Q: What are the target and the starting design?

A: The target is a bacterial glutathione S-transferase: MFESGAILIYLAEKTGKLLPHEAGDRARVIEWLMFQMASVGPMFGQLGHFRNAAPEKVPYAISRYEKEAQRLLGVLEHQLTDKTYIAITYSIADIATYPWVAVTTSSYMGQSLAQFPNVQRWIATMESRPAVQTGMAILTPKYNSDYGVLA

The starting design is a 91-residue minibinder: SQAEKEAVKTREVKAELVELHEQVVDQEIILKEAHDRILELKEEVEGQPNAAELKHLMAMVVIMAAEVVADNGAQSPENKEFLQEMQDAHN

In silico complex, binder last:
Amino acid sequence: MFESGAILIYLAEKTGKLLPHEAGDRARVIEWLMFQMASVGPMFGQLGHFRNAAPEKVPYAISRYEKEAQRLLGVLEHQLTDKTYIAITYSIADIATYPWVAVTTSSYMGQSLAQFPNVQRWIATMESRPAVQTGMAILTPKYNSDYGVLA
Amino acid sequence: SQAEKEAVKTREVKAELVELHEQVVDQEIILKEAHDRILELKEEVEGQPNAAELKHLMAMVVIMAAEVVADNGAQSPENKEFLQEMQDAHN
Repeated sequence: MFESGAILIYLAEKTGKLLPHEAGDRARVIEWLMFQMASVGPMFGQLGHFRNAAPEKVPYAISRYEKEAQRLLGVLEHQLTDKTYIAITYSIADIATYPWVAVTTSSYMGQSLAQFPNVQRWIATMESRPAVQTGMAILTPKYNSDYGVLA
Repeated sequence: SQAEKEAVKTREVKAELVELHEQVVDQEIILKEAHDRILELKEEVEGQPNAAELKHLMAMVVIMAAEVVADNGAQSPENKEFLQEMQDAHN
């Protein structure tokens, strides 16, 4: 869904924040924003659907999307090597990606972080931000119950 | 003269007040746009059970709005009330 990326870009341009003005850095942030919109959101969303919302279990689909989620976590792991944030500076790329990763790697959703120490560090960094705590409250027990995910 | 020094200081204070007022107006516009968008998303979520994409979008917009408030250093009663209204509207 491109709608979320467009909204984040719009707000970043209006505020002058969370999206670099320098063309190269801006392109880097947009690149990783597109990674979230084209891969992380859709694939983590499909995993959640087949595990928790589908009218019957489809083990092959669950296994396939679990493997894709692990592959995408591996892409993030590599990108986060020696980096605090996905695109070097804290940006809309991190804000777009974090809610999906946090929900999908929760203990209830079962995506293991054991092989992804850089993603683990990034999650801890994001969780420490008061603004992230405020926004993730939207995904509280009501939303977690919809996914079948623990609070 | 003393009168001239006080006139210069008065002009400097007035210029600073204009700049601060413009900053407050800009923040209010940004927060209003974020608030309006959150209300639109809330209505869409309530009409669509299990709309995971919309719920994540709401979280993203709230994170971004809260970062703008924190980064500007603005802890005005209006900004705090706005963030509380976003949380209350979710519940």

Structures and outcomes here are all computed, with nothing measured in a lab.

Q: How does it sit?

A: Mostly along its third helix. Binder Met60, Ile63 and Met64 cover a hydrophobic patch including target Leu8, Leu11 and Ile95. Binder Glu67 hydrogen-bonds to target Tyr90 and forms a salt bridge with Arg129. Every swap is in the binder and is judged against the incumbent, the best design so far.

Q: Does binding survive histidine in place of Asn50 with leucine in place of Glu67?

A: No, it is predicted to weaken, and the mutant has no reliable pose. Asn50, in a loop, has no steady contact. Leucine cannot make Glu67's polar bonds to target Tyr90 and Arg129, a likely cause, though the swaps come together.

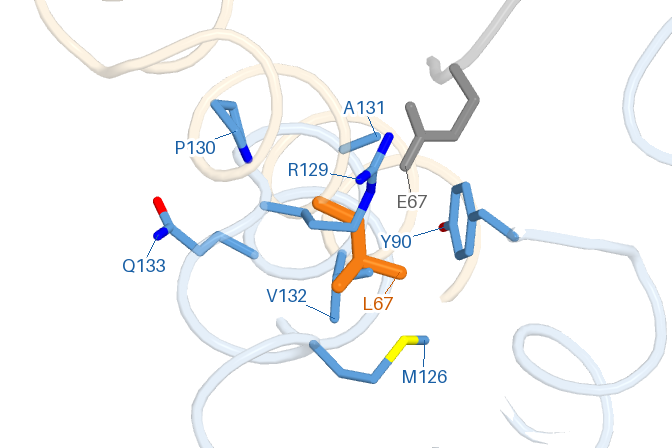
Leucine in place of Glu67, overlaid on the earlier pose near target Tyr90 and Arg129, with the old side chain gray, the new orange and target residues blue. Throughout, dashed lines are the polar contacts of just the one model drawn; the text follows the consensus of the predictions, so the two can differ.

Q: Keep, cut or indifferent: serine in place of Met60?

A: Keep; predicted binding improves, making this the incumbent. Methionine rests on target Leu8, Ile95 and Ala96. Serine gives up Ala96 but hydrogen-bonds to Ile95's backbone. The binder shifts, perhaps freed by the shorter side chain, and its first helix meets target Ile7, Tyr10 and Leu11.

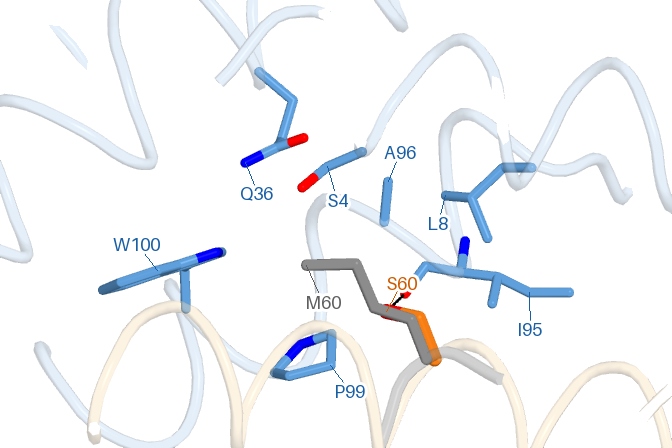
Serine in place of Met60, with target Leu8, Ile95 and Ala96.

Q: How does isoleucine in place of Ala70 compare?

A: It probably underperforms the incumbent. Alanine has no steady contact, while isoleucine reaches target Pro130 and Ala131. The added bulk may displace the binder, which loses those first-helix contacts.

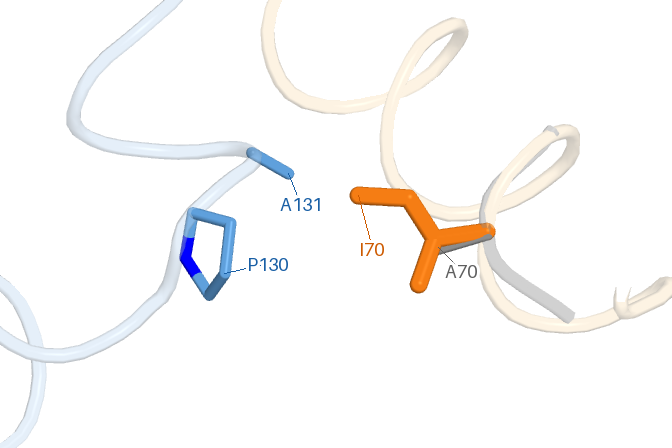
Isoleucine in place of Ala70, with target Pro130 and Ala131.

Q: Would aspartate in place of Glu67 tighten or loosen the grip?

A: Loosen it greatly, by prediction, leaving no dependable pose. Aspartate keeps the charge but is a carbon shorter, so in this design it may struggle to reach target Tyr90 and Arg129.

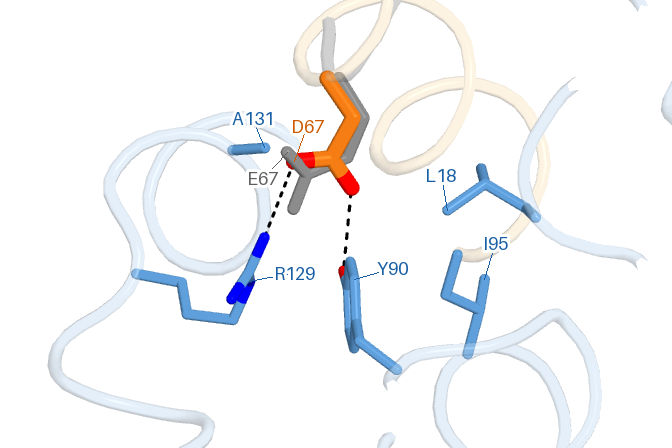
Aspartate in place of Glu67, with target Tyr90 and Arg129.

Q: Does aspartate in place of Glu6, with isoleucine in place of Ala70, undermine the incumbent?

A: Yes, predicted binding falls. Neither acid at position 6 holds the target. Ile70 again meets target Pro130 and Ala131 while the first-helix contacts go, so it could explain the decline alone.

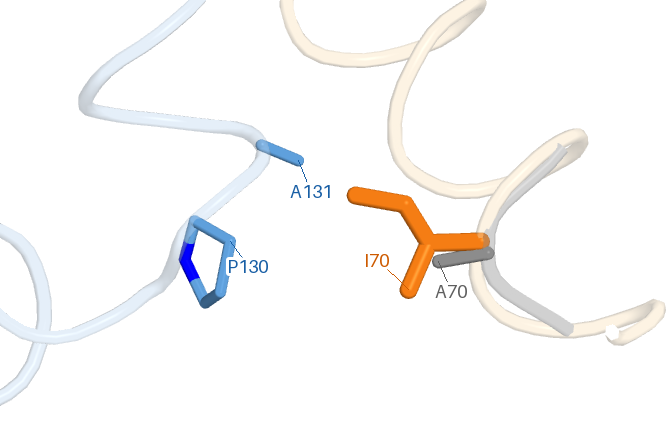
Isoleucine in place of Ala70, with target Pro130 and Ala131.

Q: With glutamate in place of Lys80, is the binder stronger or weaker?

A: Weaker, in the model. Neither side chain on this fourth helix steadily touches the target. Binder Val25 loses target Thr15 and binder His56 loses Leu139, but the contacts don't explain why.

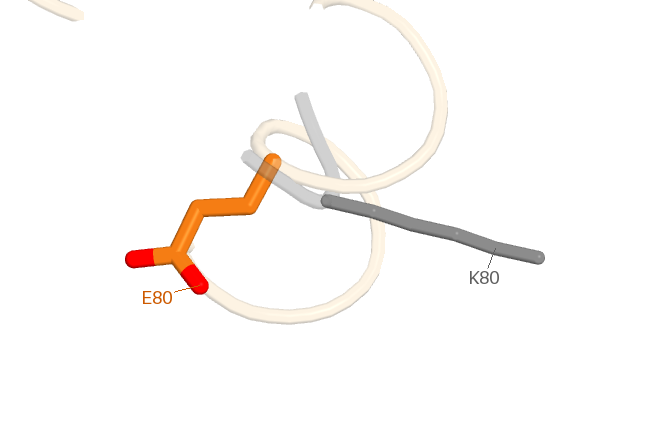
Glutamate in place of Lys80, with the old binder overlaid on the new pose and no target residue close enough to draw.

Q: Does binding survive isoleucine in place of Lys42 with aspartate in place of Met58?

A: No, it is predicted to weaken sharply, and the pose becomes uncertain. Lys42 lies against target Ile138 and hydrogen-bonds to its backbone, while Met58 grazes it. Isoleucine's side chain cannot make that bond, and aspartate brings charge to a hydrophobic neighborhood. Either could hurt.

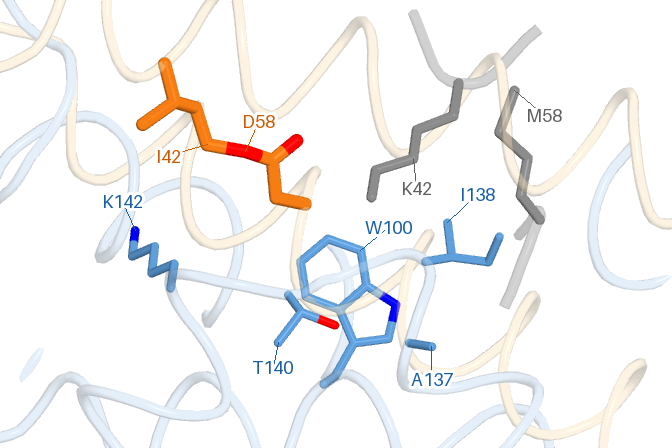
Isoleucine in place of Lys42 and aspartate in place of Met58, overlaid on the earlier pose near target Ile138.

Q: What is the call on proline in place of Asp71?

A: Cut; predicted binding worsens. Aspartate's salt bridge with target Lys17 disappears, and proline makes no lasting contact. It may also distort the third helix, since the binder shifts and loses first-helix contacts.

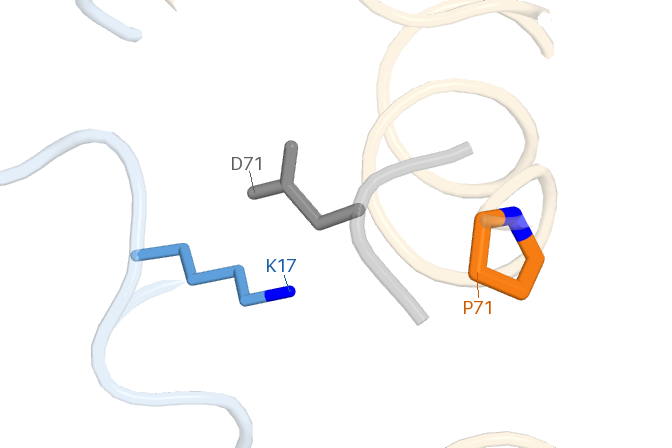
Proline in place of Asp71, with target Lys17.

Q: How does methionine in place of Glu22, with valine in place of Asn72, compare?

A: It probably underperforms. Glu22 hydrogen-bonds to target Tyr10, and Asn72 only brushes target Lys17. Neither replacement holds the target, and the pose moves. The lost hydrogen bond is a possible cause, but is not isolated.

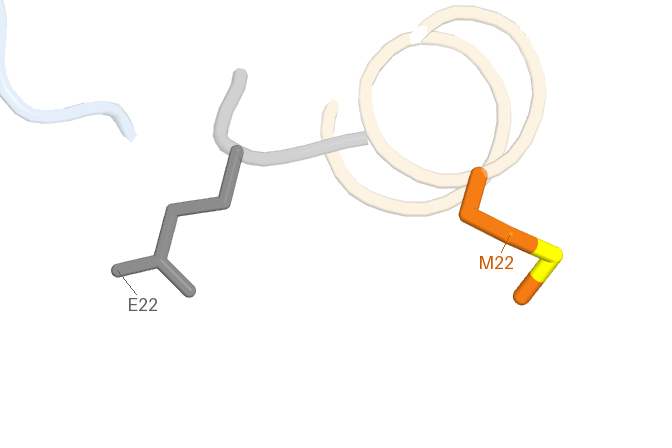
Methionine in place of Glu22, with the old binder overlaid on the new pose and no target residue close enough to draw.

Q: Would leucine in place of both Ile38 and Glu67 tighten or loosen the grip?

A: It is expected to loosen it greatly, with no trustworthy pose. Ile38 sits against target Ile138, where a differently branched side chain might fit poorly. Leu67 again removes the acid facing target Arg129, though the blame cannot be divided.

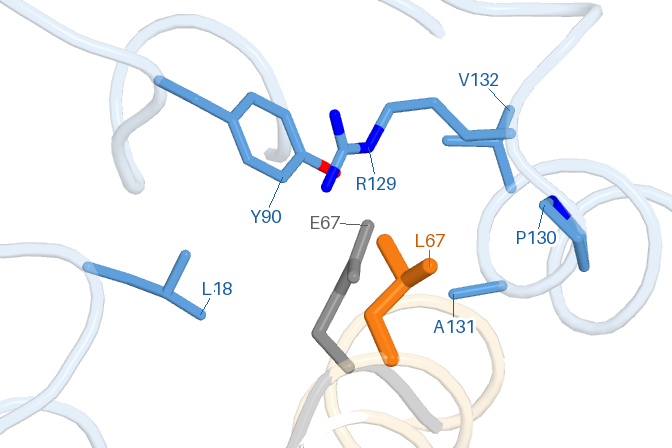
Leucine in place of Glu67, overlaid on the earlier pose near target Tyr90 and Arg129.

Q: Does glutamate in place of the binder's Lys14 undermine the incumbent?

A: Yes, according to the prediction. Lysine forms a salt bridge with target Glu3 and leans on Ile7. Glutamate does neither and may be repelled by Glu3. The first helix also loses target Tyr10, Leu11 and Thr15 contacts.

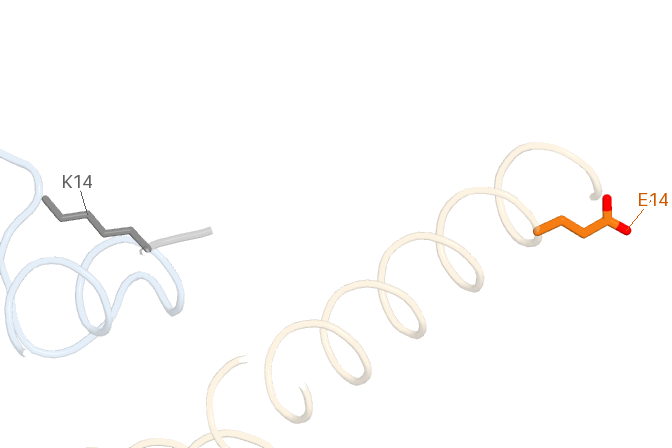
Glutamate in place of binder Lys14, with the old binder overlaid on the new pose and no target residue close enough to draw.

Q: Stronger or weaker with aspartate in place of Val25 and valine in place of Leu57?

A: Much weaker, as modelled. Asp25 drops valine's contact with target Thr15, and the shorter Val57 keeps target Ser4 but loses Leu8. The binder shifts, and either loss of packing could be responsible.

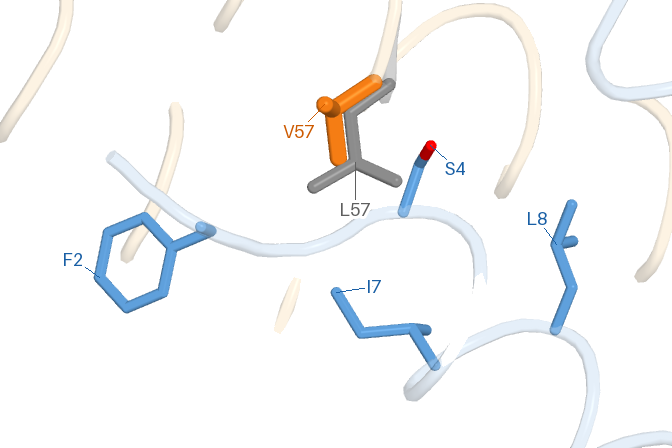
Valine in place of Leu57, with target Ser4 and Leu8.

Q: Does binding survive phenylalanine in place of His35 with aspartate in place of Glu67?

A: Yes, and it is predicted to improve greatly, so this mutant becomes the incumbent. His35 has no steady contact, whereas phenylalanine's nonpolar ring settles against target Ala137, Ile138 and Tyr143. Asp67 keeps the bonds to target Tyr90 and Arg129, and the fourth helix gains contacts with target Glu127, Gln133 and Thr134. Since Asp67 alone fares badly, Phe35 appears to make the difference, perhaps by seating the binder where the shorter acid can reach.

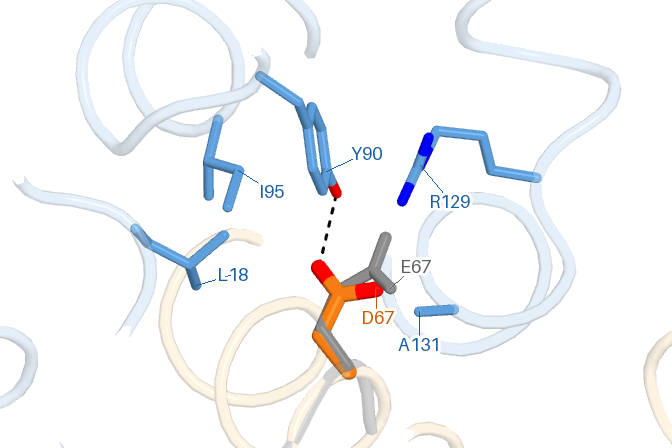
Aspartate in place of Glu67, with target Tyr90 and Arg129.

Q: Keep or cut methionine in place of Leu57 with isoleucine in place of Ser60?

A: Indifferent; predicted binding is about flat, so the incumbent stays. Met57 adds target Ile7 to leucine's contacts. Ile60 trades serine's hydrogen bond for packing against target Ile95, Ala96 and Pro99, which may compensate.

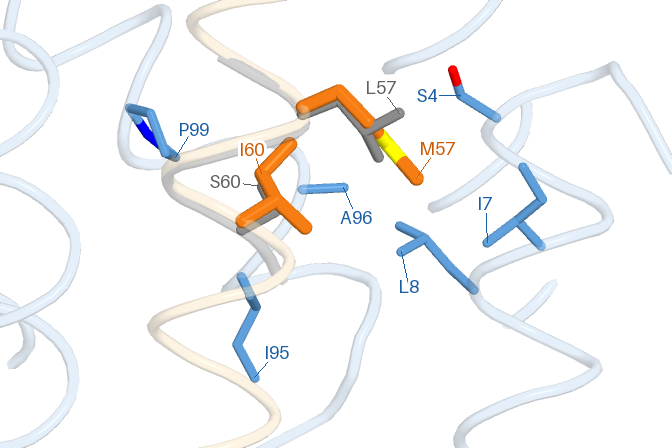
Isoleucine in place of Ser60 and methionine in place of Leu57, with target Ile7, Leu8, Ile95 and Pro99.

Q: How does arginine in place of Glu22, with phenylalanine in place of Met86, compare?

A: It probably matches the incumbent, which stays. Arginine forfeits glutamate's bonds to target Tyr10 and Lys14. Phe86 extends methionine's contact with target Thr134 to Gln133 and Ala137. The effects may cancel, or both may be small.

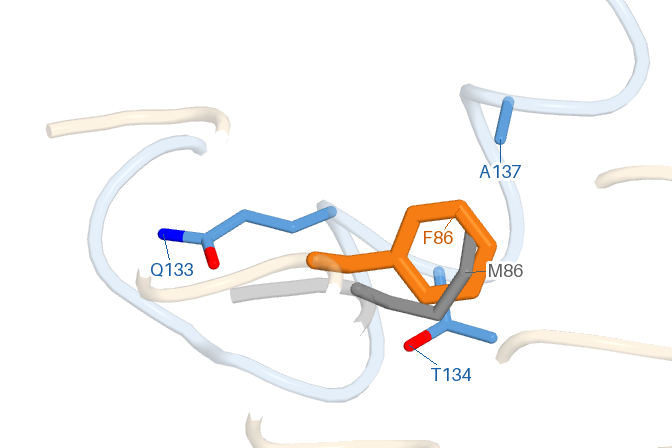
Phenylalanine in place of Met86, with target Gln133, Thr134 and Ala137.

Q: Would tyrosine in place of Val68 tighten or loosen the grip?

A: Neither, the model suggests, and the incumbent stands. Both side chains rest on target Thr15, so the larger ring apparently adds little.

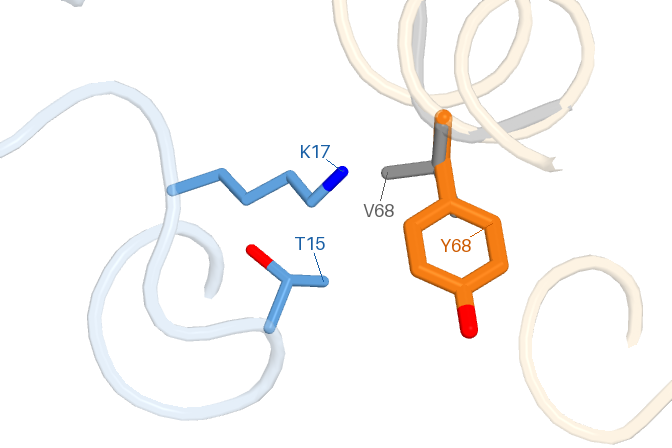
Tyrosine in place of Val68, with target Thr15 and Lys17.

Q: Which design comes out best?

A: The one carrying Phe35, Ser60 and Asp67, with a confident modelled interface and far better predicted binding than the start: SQAEKEAVKTREVKAELVELHEQVVDQEIILKEAFDRILELKEEVEGQPNAAELKHLMASVVIMAADVVADNGAQSPENKEFLQEMQDAHN

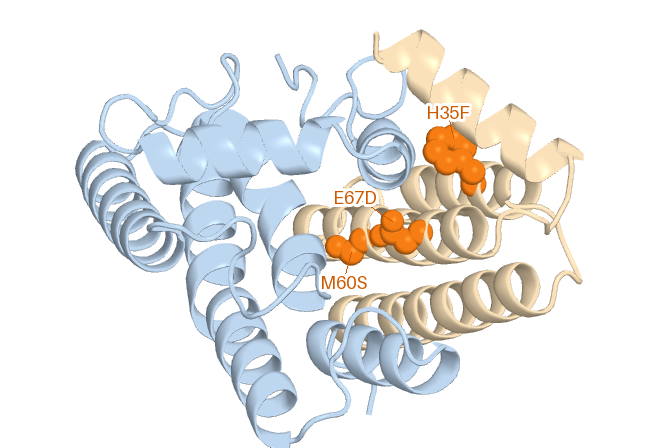
The final complex, with the target pale blue, the binder pale orange and side chains that differ from the start as orange spheres.

Q: What does this target want from a binder?

A: The predictions favor a hydrophobic center, with binder Leu57, Ile63 and Met64 over target Leu8, Leu11 and Ile95, and Phe35 against target Ile138 and Tyr143. Position 60 does better with serine than methionine, and accepts isoleucine alongside Met57. Position 68 takes valine or tyrosine.

Around that center, they favor complementary charges: lysine at binder position 14 near target Glu3, aspartate at 71 for target Lys17, and an acid at 67 for target Tyr90 and Arg129. Aspartate serves at 67 only alongside Phe35 in these mutants.

They disfavor isoleucine at 70, proline at 71, and glutamate at 14 or 80. Leucine at 67 and aspartate at 25 or 58 also look risky, though each appears only in paired swaps.